# Antibody Fv variants against a cyanobacterial SH3 domain-containing protein

The target was an SH3 domain-containing protein from Cyanophyceae.

Target sequence: MPLAPKAANADLSDKQAAEERCVSFLPGTGSTGGFLTGRDLGSRINVRAGAGTHHLVRHQGRIGDEIDQLLDWGVAPDGSCWFKVRLTRSGIVGWVRSDFVELIPGPLDNL

Starting Fv, with the heavy (H:) and light (L:) chains each numbered sequentially: VH: QVQLVQSGAEVKKPGASVKVSCKASGYNIALPTLHWVRQAPGQGLEWMGYIFPALGKTKYNEKFRGKATMTSDTSASTAYMELSSLRSDDTAVYYCARPGRKILSFVYWGQGTTVTVSS VL: DIVMTQSPSTLSASVGDRVTITCKASQDIGKKLAWYQQKPGKAPKLLISDASKLQSGVPSRFSGSGSGTEFTLTISSLQPDDFATYFCQQNYTIPLTFGQGTKLEIK

Folding the sequences together gives this model.
Amino acid sequence: MPLAPKAANADLSDKQAAEERCVSFLPGTGSTGGFLTGRDLGSRINVRAGAGTHHLVRHQGRIGDEIDQLLDWGVAPDGSCWFKVRLTRSGIVGWVRSDFVELIPGPLDNL
Amino acid sequence: QVQLVQSGAEVKKPGASVKVSCKASGYNIALPTLHWVRQAPGQGLEWMGYIFPALGKTKYNEKFRGKATMTSDTSASTAYMELSSLRSDDTAVYYCARPGRKILSFVYWGQGTTVTVSS
Amino acid sequence: DIVMTQSPSTLSASVGDRVTITCKASQDIGKKLAWYQQKPGKAPKLLISDASKLQSGVPSRFSGSGSGTEFTLTISSLQPDDFATYFCQQNYTIPLTFGQGTKLEIK
């Protein structure tokens, strides 16, 4: 008598749901820019080597730092959504949790 | 509770200007973009642009460039939209609106400000 | 600019009816479409984001579907509170653009 479905099916569904949620945060154009955001104007935003808080912090950005490119996206092991971005002024590339990025549908060029 | 409260209705003559305010509460107005949307009588909605108050950065729909000027005073938790050289076809309800924290659709709206331009 | 075209412009229906409103985009916008409800003298209210994601507090009789260029808003059993004007809006690219609206009236 079968008792319960296998946990492997639940894991795949959870990963798919996290990815679908993350995709829903993305604008529709490849020319995507945006701004770093947070709780208050004094906050620093960690820009990391990979998607997730276990990755090395490469840089600390500030609220209002402009993003000129969205390079990649991904889901961390905890299911959180992360964006790989390039900061306009510094040219630094790194991963930021989606909570700390406001993406603007393109284009932002020539502003 | 996030709330956007706009200034009252305005009646203006052609050639004048008007400055509509949008006071934010329940969040720090500096941090997300704040957008302006107009609705002419009996018409649909038109996106006018946004301001990012932390830096005072703006992006205008080209249709309204030179007509609208968006500013903010973060210490007063208030955004402003000024319309210049008013004409009768500027008669509309003007809304401020803000996206949700994790969605790109407008979750929060001001109550609207009616601007009437007539001789 | 992406043109959003709604149909019908006006829809007459009775309480309890199933109604469907269509929105067509002038180009592929993926699922980057929202639906709003607006009552006279009031600001628009977000119902659905990302084509099909129901906003918190919106009754489950509302649903959205579609991707690419063609989208629908469905009300499964119309209630008196649902008589209003409905707008679609794309957030695929700026300038953000809205459909012209569909007015849902009492038959």
């Amino acid at each position: 008598m079968p008792l319960a479905p296998k946990a492997a099916n639940a894991d795949l569904s959870d990963k798919q749901a996290a990815e679908e949620r993350c995709v829903s945060f993305l604008p529709g154009t490849g020319s995507t820019g945006g701004f770093l955001t947070g709780r208050d104007l004094g906050s620093r935003i960690n820009v990391r080597a990979g998607a997730g808080t276990h990755h090395l912090v490469r840089h600390q950005g500030r609220i209002g730092d402009e993003i000129d490119q969205l390079l990649d996206w991904g889901v961390a092991p905890d299911g959180s959504c992360w964006f790989k971005v390039r900061l306009t002024r510094s040219g630094i590339v790194g991963w930021v949790r989606s909570d700390f990025v406001e993406l603007i549908p393109g284009p932002l060029d020539n502003l | 509770q996030v709330q956007l409260v706009q200034s009252g209705a305005e009646v203006k003559k052609p050639g004048a200007s008007v400055k509509v305010s949008c006071k934010a509460s329940g969040y720090n107005i500096a941090l997300p973009t704040l957008h302006w949307v107009r609705q002419a009588p009996g018409q649909g909605l038109e996106w006018m642009g946004y301001i990012f108050p932390a830096l005072g950065k703006t992006k205008y729909n080209e249709k309204f460039r030179g007509k609208a000027t968006m500013t903010s005073d973060t210490s007063a938790s208030t955004a402003y939209m000024e319309l210049s050289s008013l004409r009768s076809d500027d008669t509309a309800v003007y809304y401020c609106a803000r996206p949700g924290r994790k969605i790109l659709s407008f979750v929060y709206w001001g109550q609207g400000t009616t601007v009437t331009v007539s001789s | 600019d992406i043109v959003m075209t709604q149909s019908p412009s006006t829809l007459s229906a009775s309480v309890g009816d199933r109604v469907t409103i269509t929105c067509k985009a002038s180009q592929d916008i993926g699922k980057k479409l929202a639906w709003y409800q607006q009552k006279p003298g009031k600001a628009p209210k977000l119902l659905i984001s990302d084509a099909s994601k129901l906003q918190s507090g919106v009754p489950s009789r509302f649903s959205g579907s579609g991707s690419g260029t063609e989208f629908t808003l469905t009300i499964s059993s119309l209630q008196p509170d649902d008589f209003a004007t409905y707008f679609c809006q794309q957030n695929y690219t700026i300038p953000l653009t809205f459909g012209q609206g569909t007015k849902l009236e009492i038959k």

All structures and binding effects described here were computed, and none was tested by experiment.

## Light-chain contacts and CDR-H3

The first design combined L:Lys32 to Tyr with L:Thr93 to Leu. The lysine had hydrogen-bonded to the backbone of target Ser24 and Leu26 and rested against Pro27, while the threonine bonded to the backbone of Gly106 (unprefixed residues are the target's throughout). Computed binding went down sharply. No reliable pose emerged, but removing polar side chains from two backbone contacts was a plausible cause.

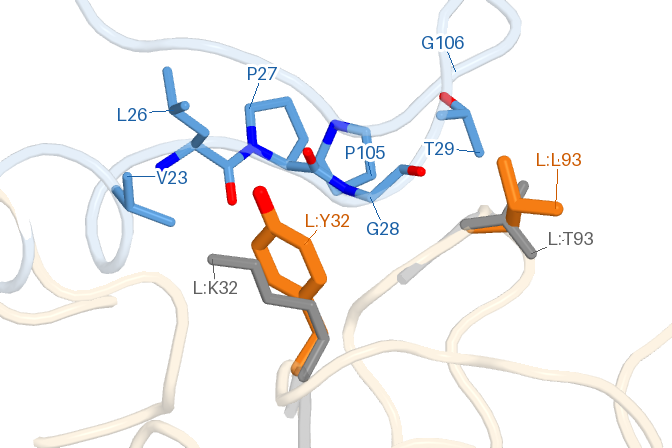
L:Lys32 to Tyr and L:Thr93 to Leu overlaid on the parent pose, with old side chains gray, new ones orange, and target residues, including Leu26, Pro27 and Gly106, blue. Dashes in these pictures mark polar contacts in a single prediction; only those that persist from model to model count as bonds in the text.

H:Arg101 to Glu reversed the charge of a CDR-H3 residue that had no consistent target contact. The mutation was computed to be strongly unfavorable, and the complex could not be modeled with confidence. Direct contacts did not explain this, although altered loop shape or electrostatics might.

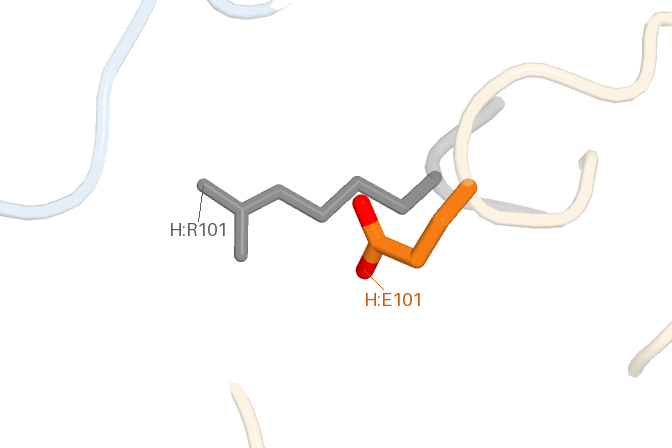
H:Arg101 to Glu, with no target residue near enough to be drawn.

## Nonpolar and aromatic contacts of the heavy chain and CDR-L3

H:Leu31 to Ile was paired with L:Tyr92 to Phe. The leucine had made a backbone hydrogen bond to target Thr37 and touched Arg39, Asp40, Leu41 and Ile63, while the tyrosine lay against Gly28 and Thr29. By the score, the design was level with the parent sequence, which was retained. The isoleucine lost the hydrogen bond but extended its packing to Thr37 and Gly38. The phenylalanine kept both contacts, suggesting that the tyrosine hydroxyl contributed little.

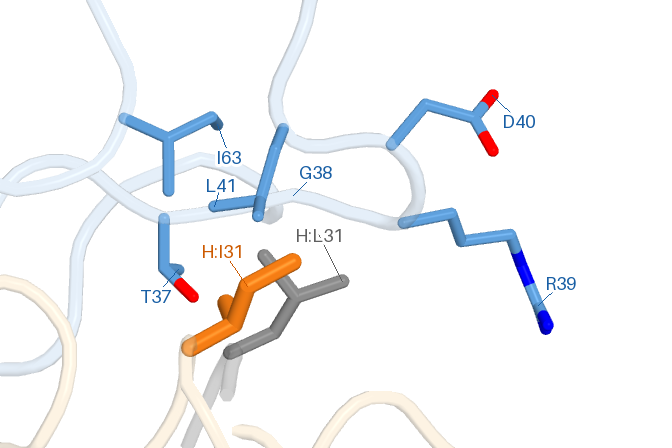
H:Leu31 to Ile beside target Thr37 through Leu41 and Ile63.

The next design carried H:Phe52 to Leu, at a contact with target Phe35 and Gly64, and H:Leu104 to Val, at a contact with Pro27. Computed binding was essentially unchanged, and neither mutation was kept. H:Leu52 still reached Phe35, H:Val104 only grazed Leu103 and Pro105, and a salt bridge from H:Lys102 to Asp99 disappeared. Smaller hydrophobic residues thus appeared tolerable, and that salt bridge seemed dispensable.

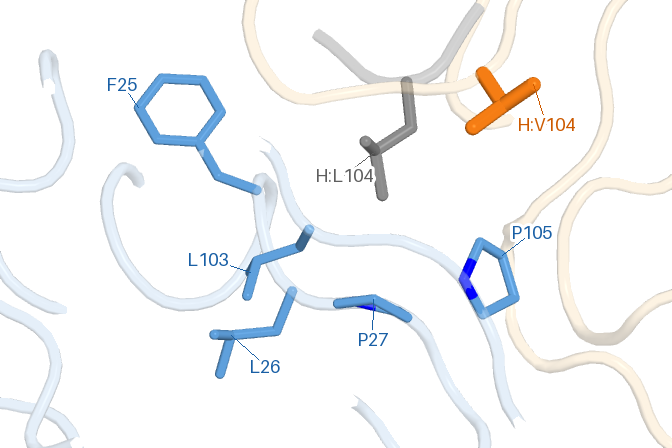
H:Leu104 to Val near target Pro27, Leu103 and Pro105.

L:Tyr92 to His changed only the ring lying on target Gly28 and Thr29. This design was inferior by the score and gave no dependable pose. Since phenylalanine had been accepted, the site probably preferred a larger, less polar ring than imidazole.

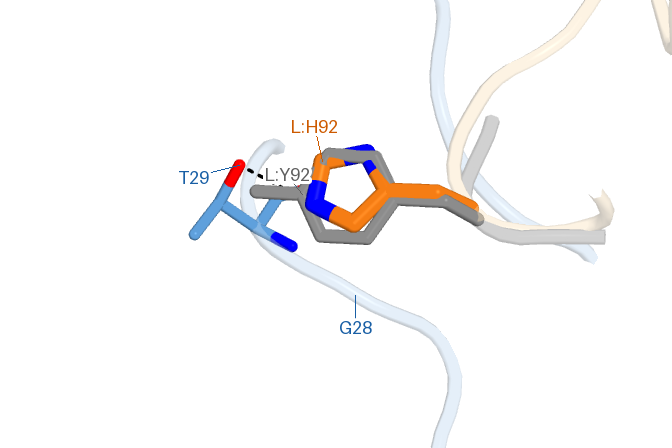
L:Tyr92 to His next to target Gly28 and Thr29.

## The CDR-H2 contact with target Phe35

H:Phe52 to Trp came with L:Ile94 to Phe. The original phenylalanine had covered target Phe35 and Gly64, and the isoleucine had touched Pro107 and shared a backbone hydrogen bond with Gly106. The pair was computed to be highly unfavorable. The binding geometry was uncertain; either enlarged side chain could have crowded the interface.

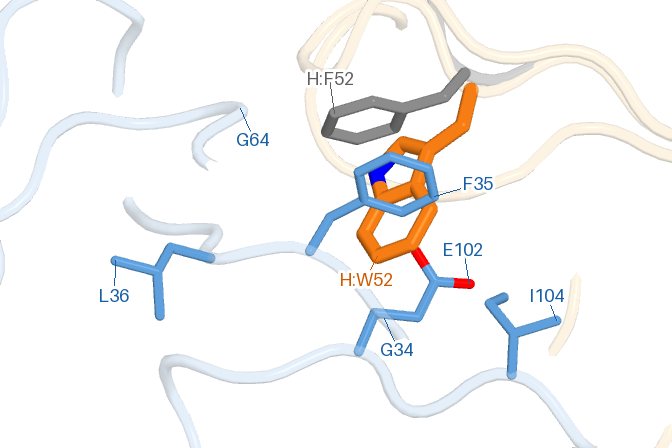
H:Phe52 to Trp overlaid on the parent pose, near target Phe35, Gly64, Glu102 and Ile104.

H:Phe52 to Thr and L:Lys32 to Ile replaced the same ring along with the lysine that bonded to the backbone of target Ser24 and Leu26. Computed binding fell steeply, and the Fv could not be placed reliably. Threonine offers much less nonpolar surface, and the isoleucine side chain cannot donate hydrogen bonds, so either may have been responsible.

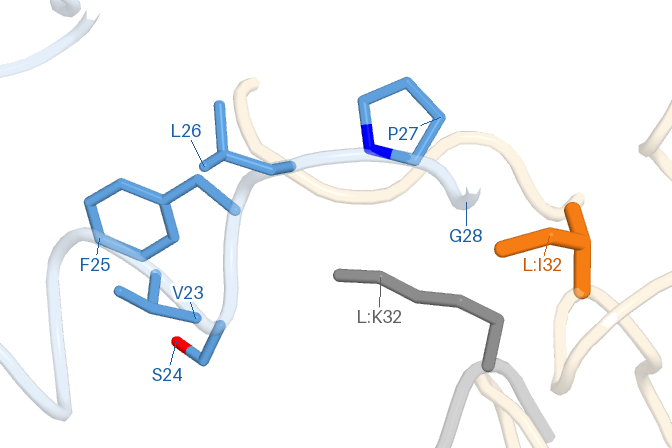
L:Lys32 to Ile alongside target Val23 through Gly28.

Another design joined H:Phe52 to Glu, again at the contact with target Phe35 and Gly64, with H:Lys59 to Met, which had no stable target partner. It was far inferior by the score and lacked a trustworthy pose. Burying a carboxylate against Phe35 was a likely penalty, though the effect of the methionine could not be separated.

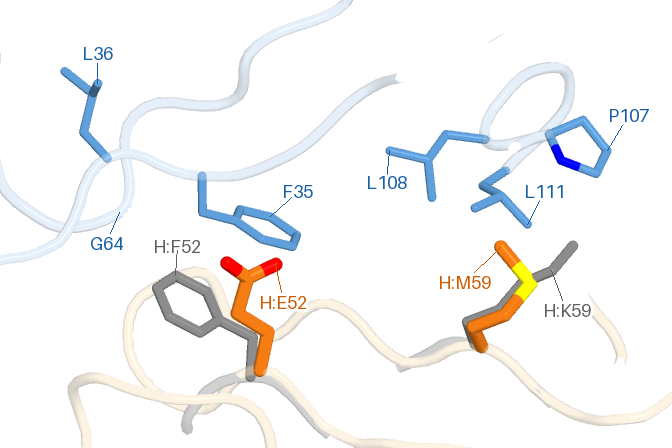
H:Phe52 to Glu and H:Lys59 to Met overlaid on the parent pose, with target residues including Phe35, Gly64, Pro107 and Leu108.

## Contacts with target Glu102 through Pro107

H:Pro32 to Lys was combined with L:Ile94 to Leu. The proline had only brushed target Glu102, while the isoleucine touched Pro107 and bonded through its backbone to Gly106. Computed binding went up substantially, and this design became the parent sequence.

H:Lys32 lay against Glu102 and formed a salt bridge with it, and L:Leu94 shifted onto Ile104. The hydrogen bonds to Gly106 from L:Thr93 and L:Ile94 gave way to one from the backbone of L:Tyr92. In addition, H:Phe52 reached Glu102 and L:Leu96 reached Pro105. The new charge pair and the repacked CDR-L3 could both have helped, but neither mutation was tested alone.

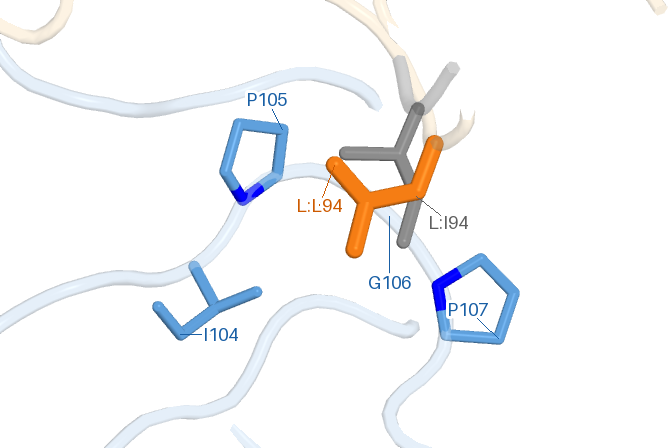
L:Ile94 to Leu beside target Ile104 through Pro107.

## Polar contacts in CDR-H2 and CDR-H3

H:Lys57 to Gln altered a residue that touched target Phe35 and formed a salt bridge with Glu66. The mutation was computed to be favorable and was carried forward. Glutamine stayed against Phe35 and exchanged the salt bridge for a hydrogen bond to the Gly64 backbone, while L:Leu94 gained contact with Pro105. A neutral amide may have been less costly to desolvate beside an aromatic ring.

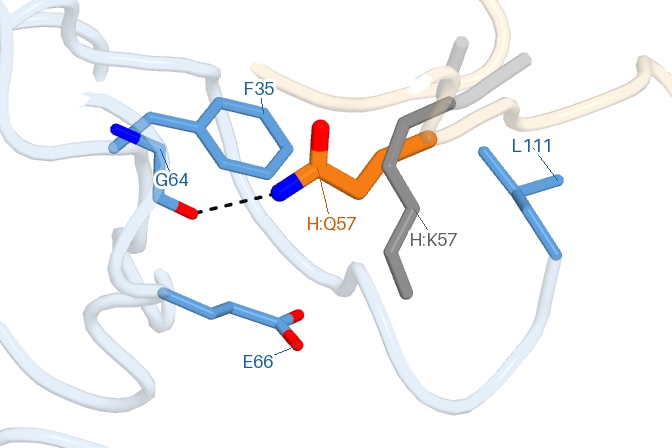
H:Lys57 to Gln near target Phe35, Gly64 and Glu66.

H:Lys102 to His changed a residue that, in the current parent sequence, touched only target Phe25. The design was superior by the score and became the new parent. Histidine kept that contact, packed against Ser24 and hydrogen-bonded to it. Elsewhere, H:Arg101 met Phe25, H:Thr33 met Phe35 and H:Phe52 met Ile63, although L:Leu94 left Ile104. A compact polar ring probably suited the neighboring serine and phenylalanine better than a flexible cation did.

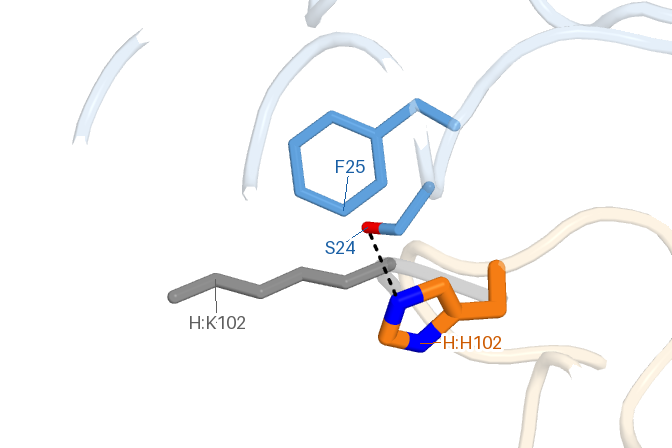
H:Lys102 to His beside target Ser24 and Phe25.

## Contacts with target Leu41 and Ser24

H:Asn28 to Ser accompanied L:Asp50 to Ile. The asparagine had made marginal contact with target Leu41, and the aspartate had rested on Ser24. Computed binding went down markedly, so the parent sequence stood. H:Ser28 had no persistent contact, whereas L:Ile50 still touched Ser24. H:Leu31 traded Asp40 for Gly38, and the contacts of H:Phe52 with Ile63 and H:Arg101 with Phe25 were lost. A nonpolar group beside Ser24 may have been a poor match, but these modest shifts did not clearly account for so large a drop.

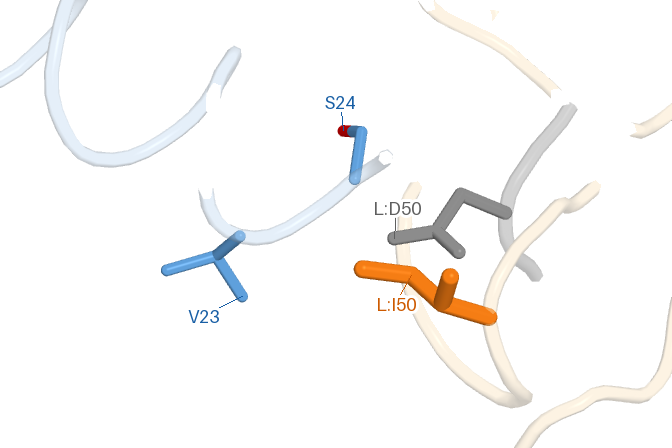
L:Asp50 to Ile next to target Val23 and Ser24.

## The target strands and the adjoining loop

H:Tyr50 to Phe removed the hydroxyl from a ring that contacted target Phe35 and Ile104. The mutation was computed to be neutral and was not adopted. Both contacts persisted, which suggested that the ring provided the useful interaction.

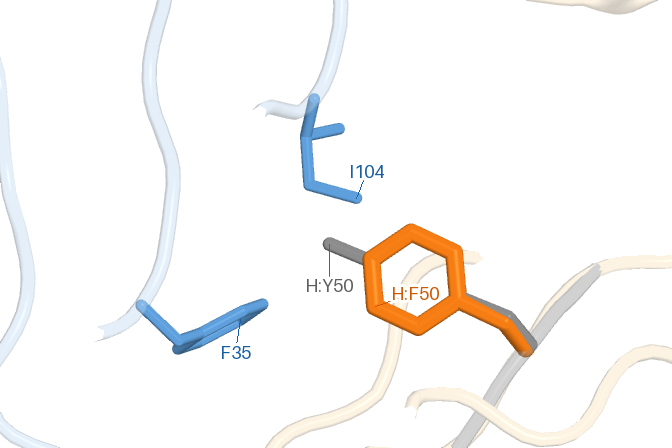
H:Tyr50 to Phe against target Phe35 and Ile104.

H:Thr33 to Leu was made together with H:Arg101 to Gly. The threonine had touched target Phe35 and Glu102, bonding to the latter through both backbone and side chain. The arginine by now lay on Phe25 and hydrogen-bonded to Ser98. By the score, this design was inferior to the parent sequence.

H:Leu33 kept the packing and the backbone bond but lost the side-chain bond, and H:Gly101 made no lasting contact. H:His102 moved from Ser24 to Ser98 and H:Ile103 left Pro27, while H:Phe52 gained contact with Glu102 and L:Tyr92 a backbone bond to Gly106. The lost side-chain hydrogen bonds and a more flexible CDR-H3 plausibly outweighed those gains.

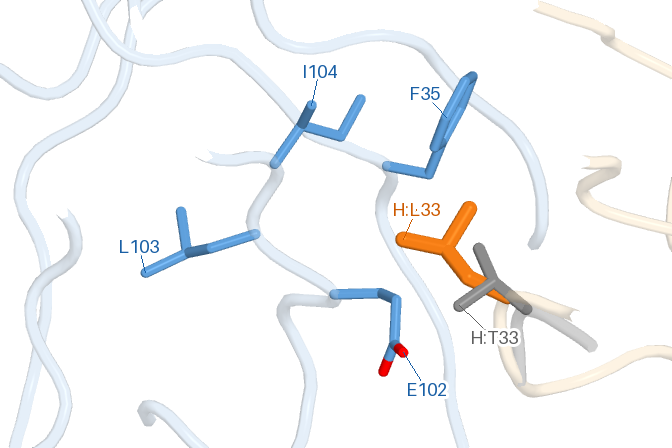
H:Thr33 to Leu near target Phe35, Glu102 and Ile104.

H:Leu31 to Phe was coupled with H:Tyr50 to Gln. The leucine had touched target Arg39, Asp40 and Ile63 and made a backbone bond to Thr37, and the tyrosine had spanned Phe35 and Ile104. The combination was computed to be very unfavorable. H:Phe31 kept most of its contacts, exchanging Asp40 for Leu41, but H:Gln50 scarcely reached Ile104. H:Thr33 lost Phe35, H:Phe52 lost Ile63 and H:Gln57 lost its bond to Gly64, although H:Leu55 gained Phe35 and L:Lys32 bonded to the Val23 backbone. Thinner coverage of the hydrophobic strand surface was a likely cause, though the added bulk of H:Phe31 may also have mattered.

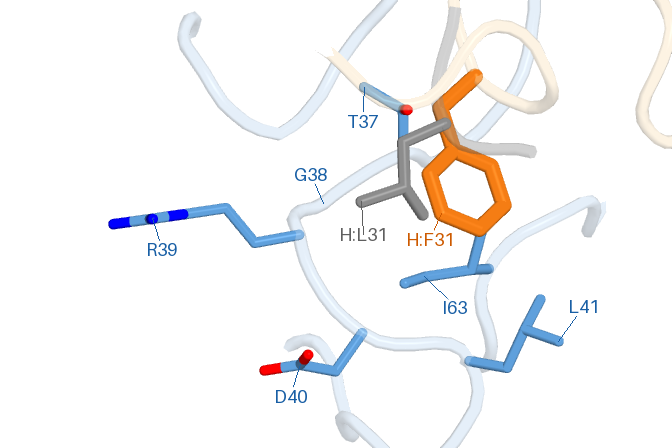
H:Leu31 to Phe among target Thr37 through Leu41 and Ile63.

## The complete interface

The best design carried H:Pro32 to Lys, H:Lys57 to Gln, H:Lys102 to His and L:Ile94 to Leu. It was far superior to the starting Fv by the score, and its interface was predicted with confidence.

Final sequence: VH: QVQLVQSGAEVKKPGASVKVSCKASGYNIALKTLHWVRQAPGQGLEWMGYIFPALGQTKYNEKFRGKATMTSDTSASTAYMELSSLRSDDTAVYYCARPGRHILSFVYWGQGTTVTVSS VL: DIVMTQSPSTLSASVGDRVTITCKASQDIGKKLAWYQQKPGKAPKLLISDASKLQSGVPSRFSGSGSGTEFTLTISSLQPDDFATYFCQQNYTLPLTFGQGTKLEIK

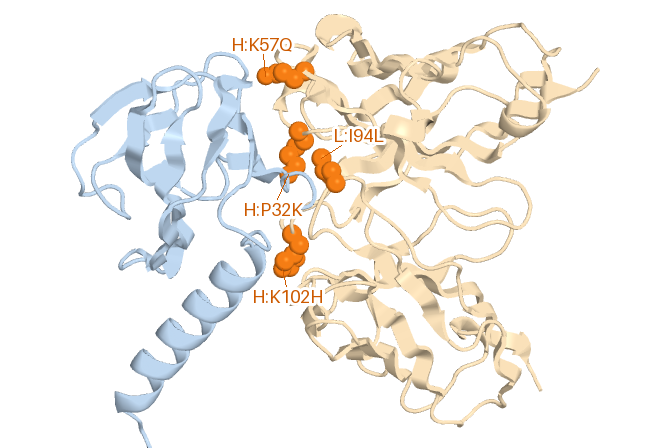
The final complex, with the target pale blue, the Fv pale orange and the side chains that differ from the start as orange spheres.

The predictions favored hydrophobic coverage of target Phe35 and Ile104, with Tyr or Phe at H:50 and Phe or Leu at H:52. Beside this patch, they favored a lysine at H:32 and a threonine hydroxyl at H:33 to engage Glu102, along with leucine at L:94, although these preferences came from paired mutations. Single mutations supported a neutral amide at H:57 for the Gly64 backbone and histidine at H:102 for Ser24 and Phe25.

The modeled interface also drew on an aliphatic residue at H:31 against the target loop around Arg39, and on H:Ile103 against Phe25 through Pro27, Leu103 and Pro105. H:Arg101 engaged Phe25 and Ser98, Tyr or Phe at L:92 covered Gly28 and Thr29, and L:Lys32 and L:Thr93 supplied hydrogen bonds to the target backbone.

The predictions disfavored Glu at H:101 and His at L:92. With less certainty about the individual mutations, they also argued against polar or oversized residues at H:52, loss of the ring at H:50, and nonpolar replacements for L:Lys32, L:Asp50, L:Thr93 or H:Thr33.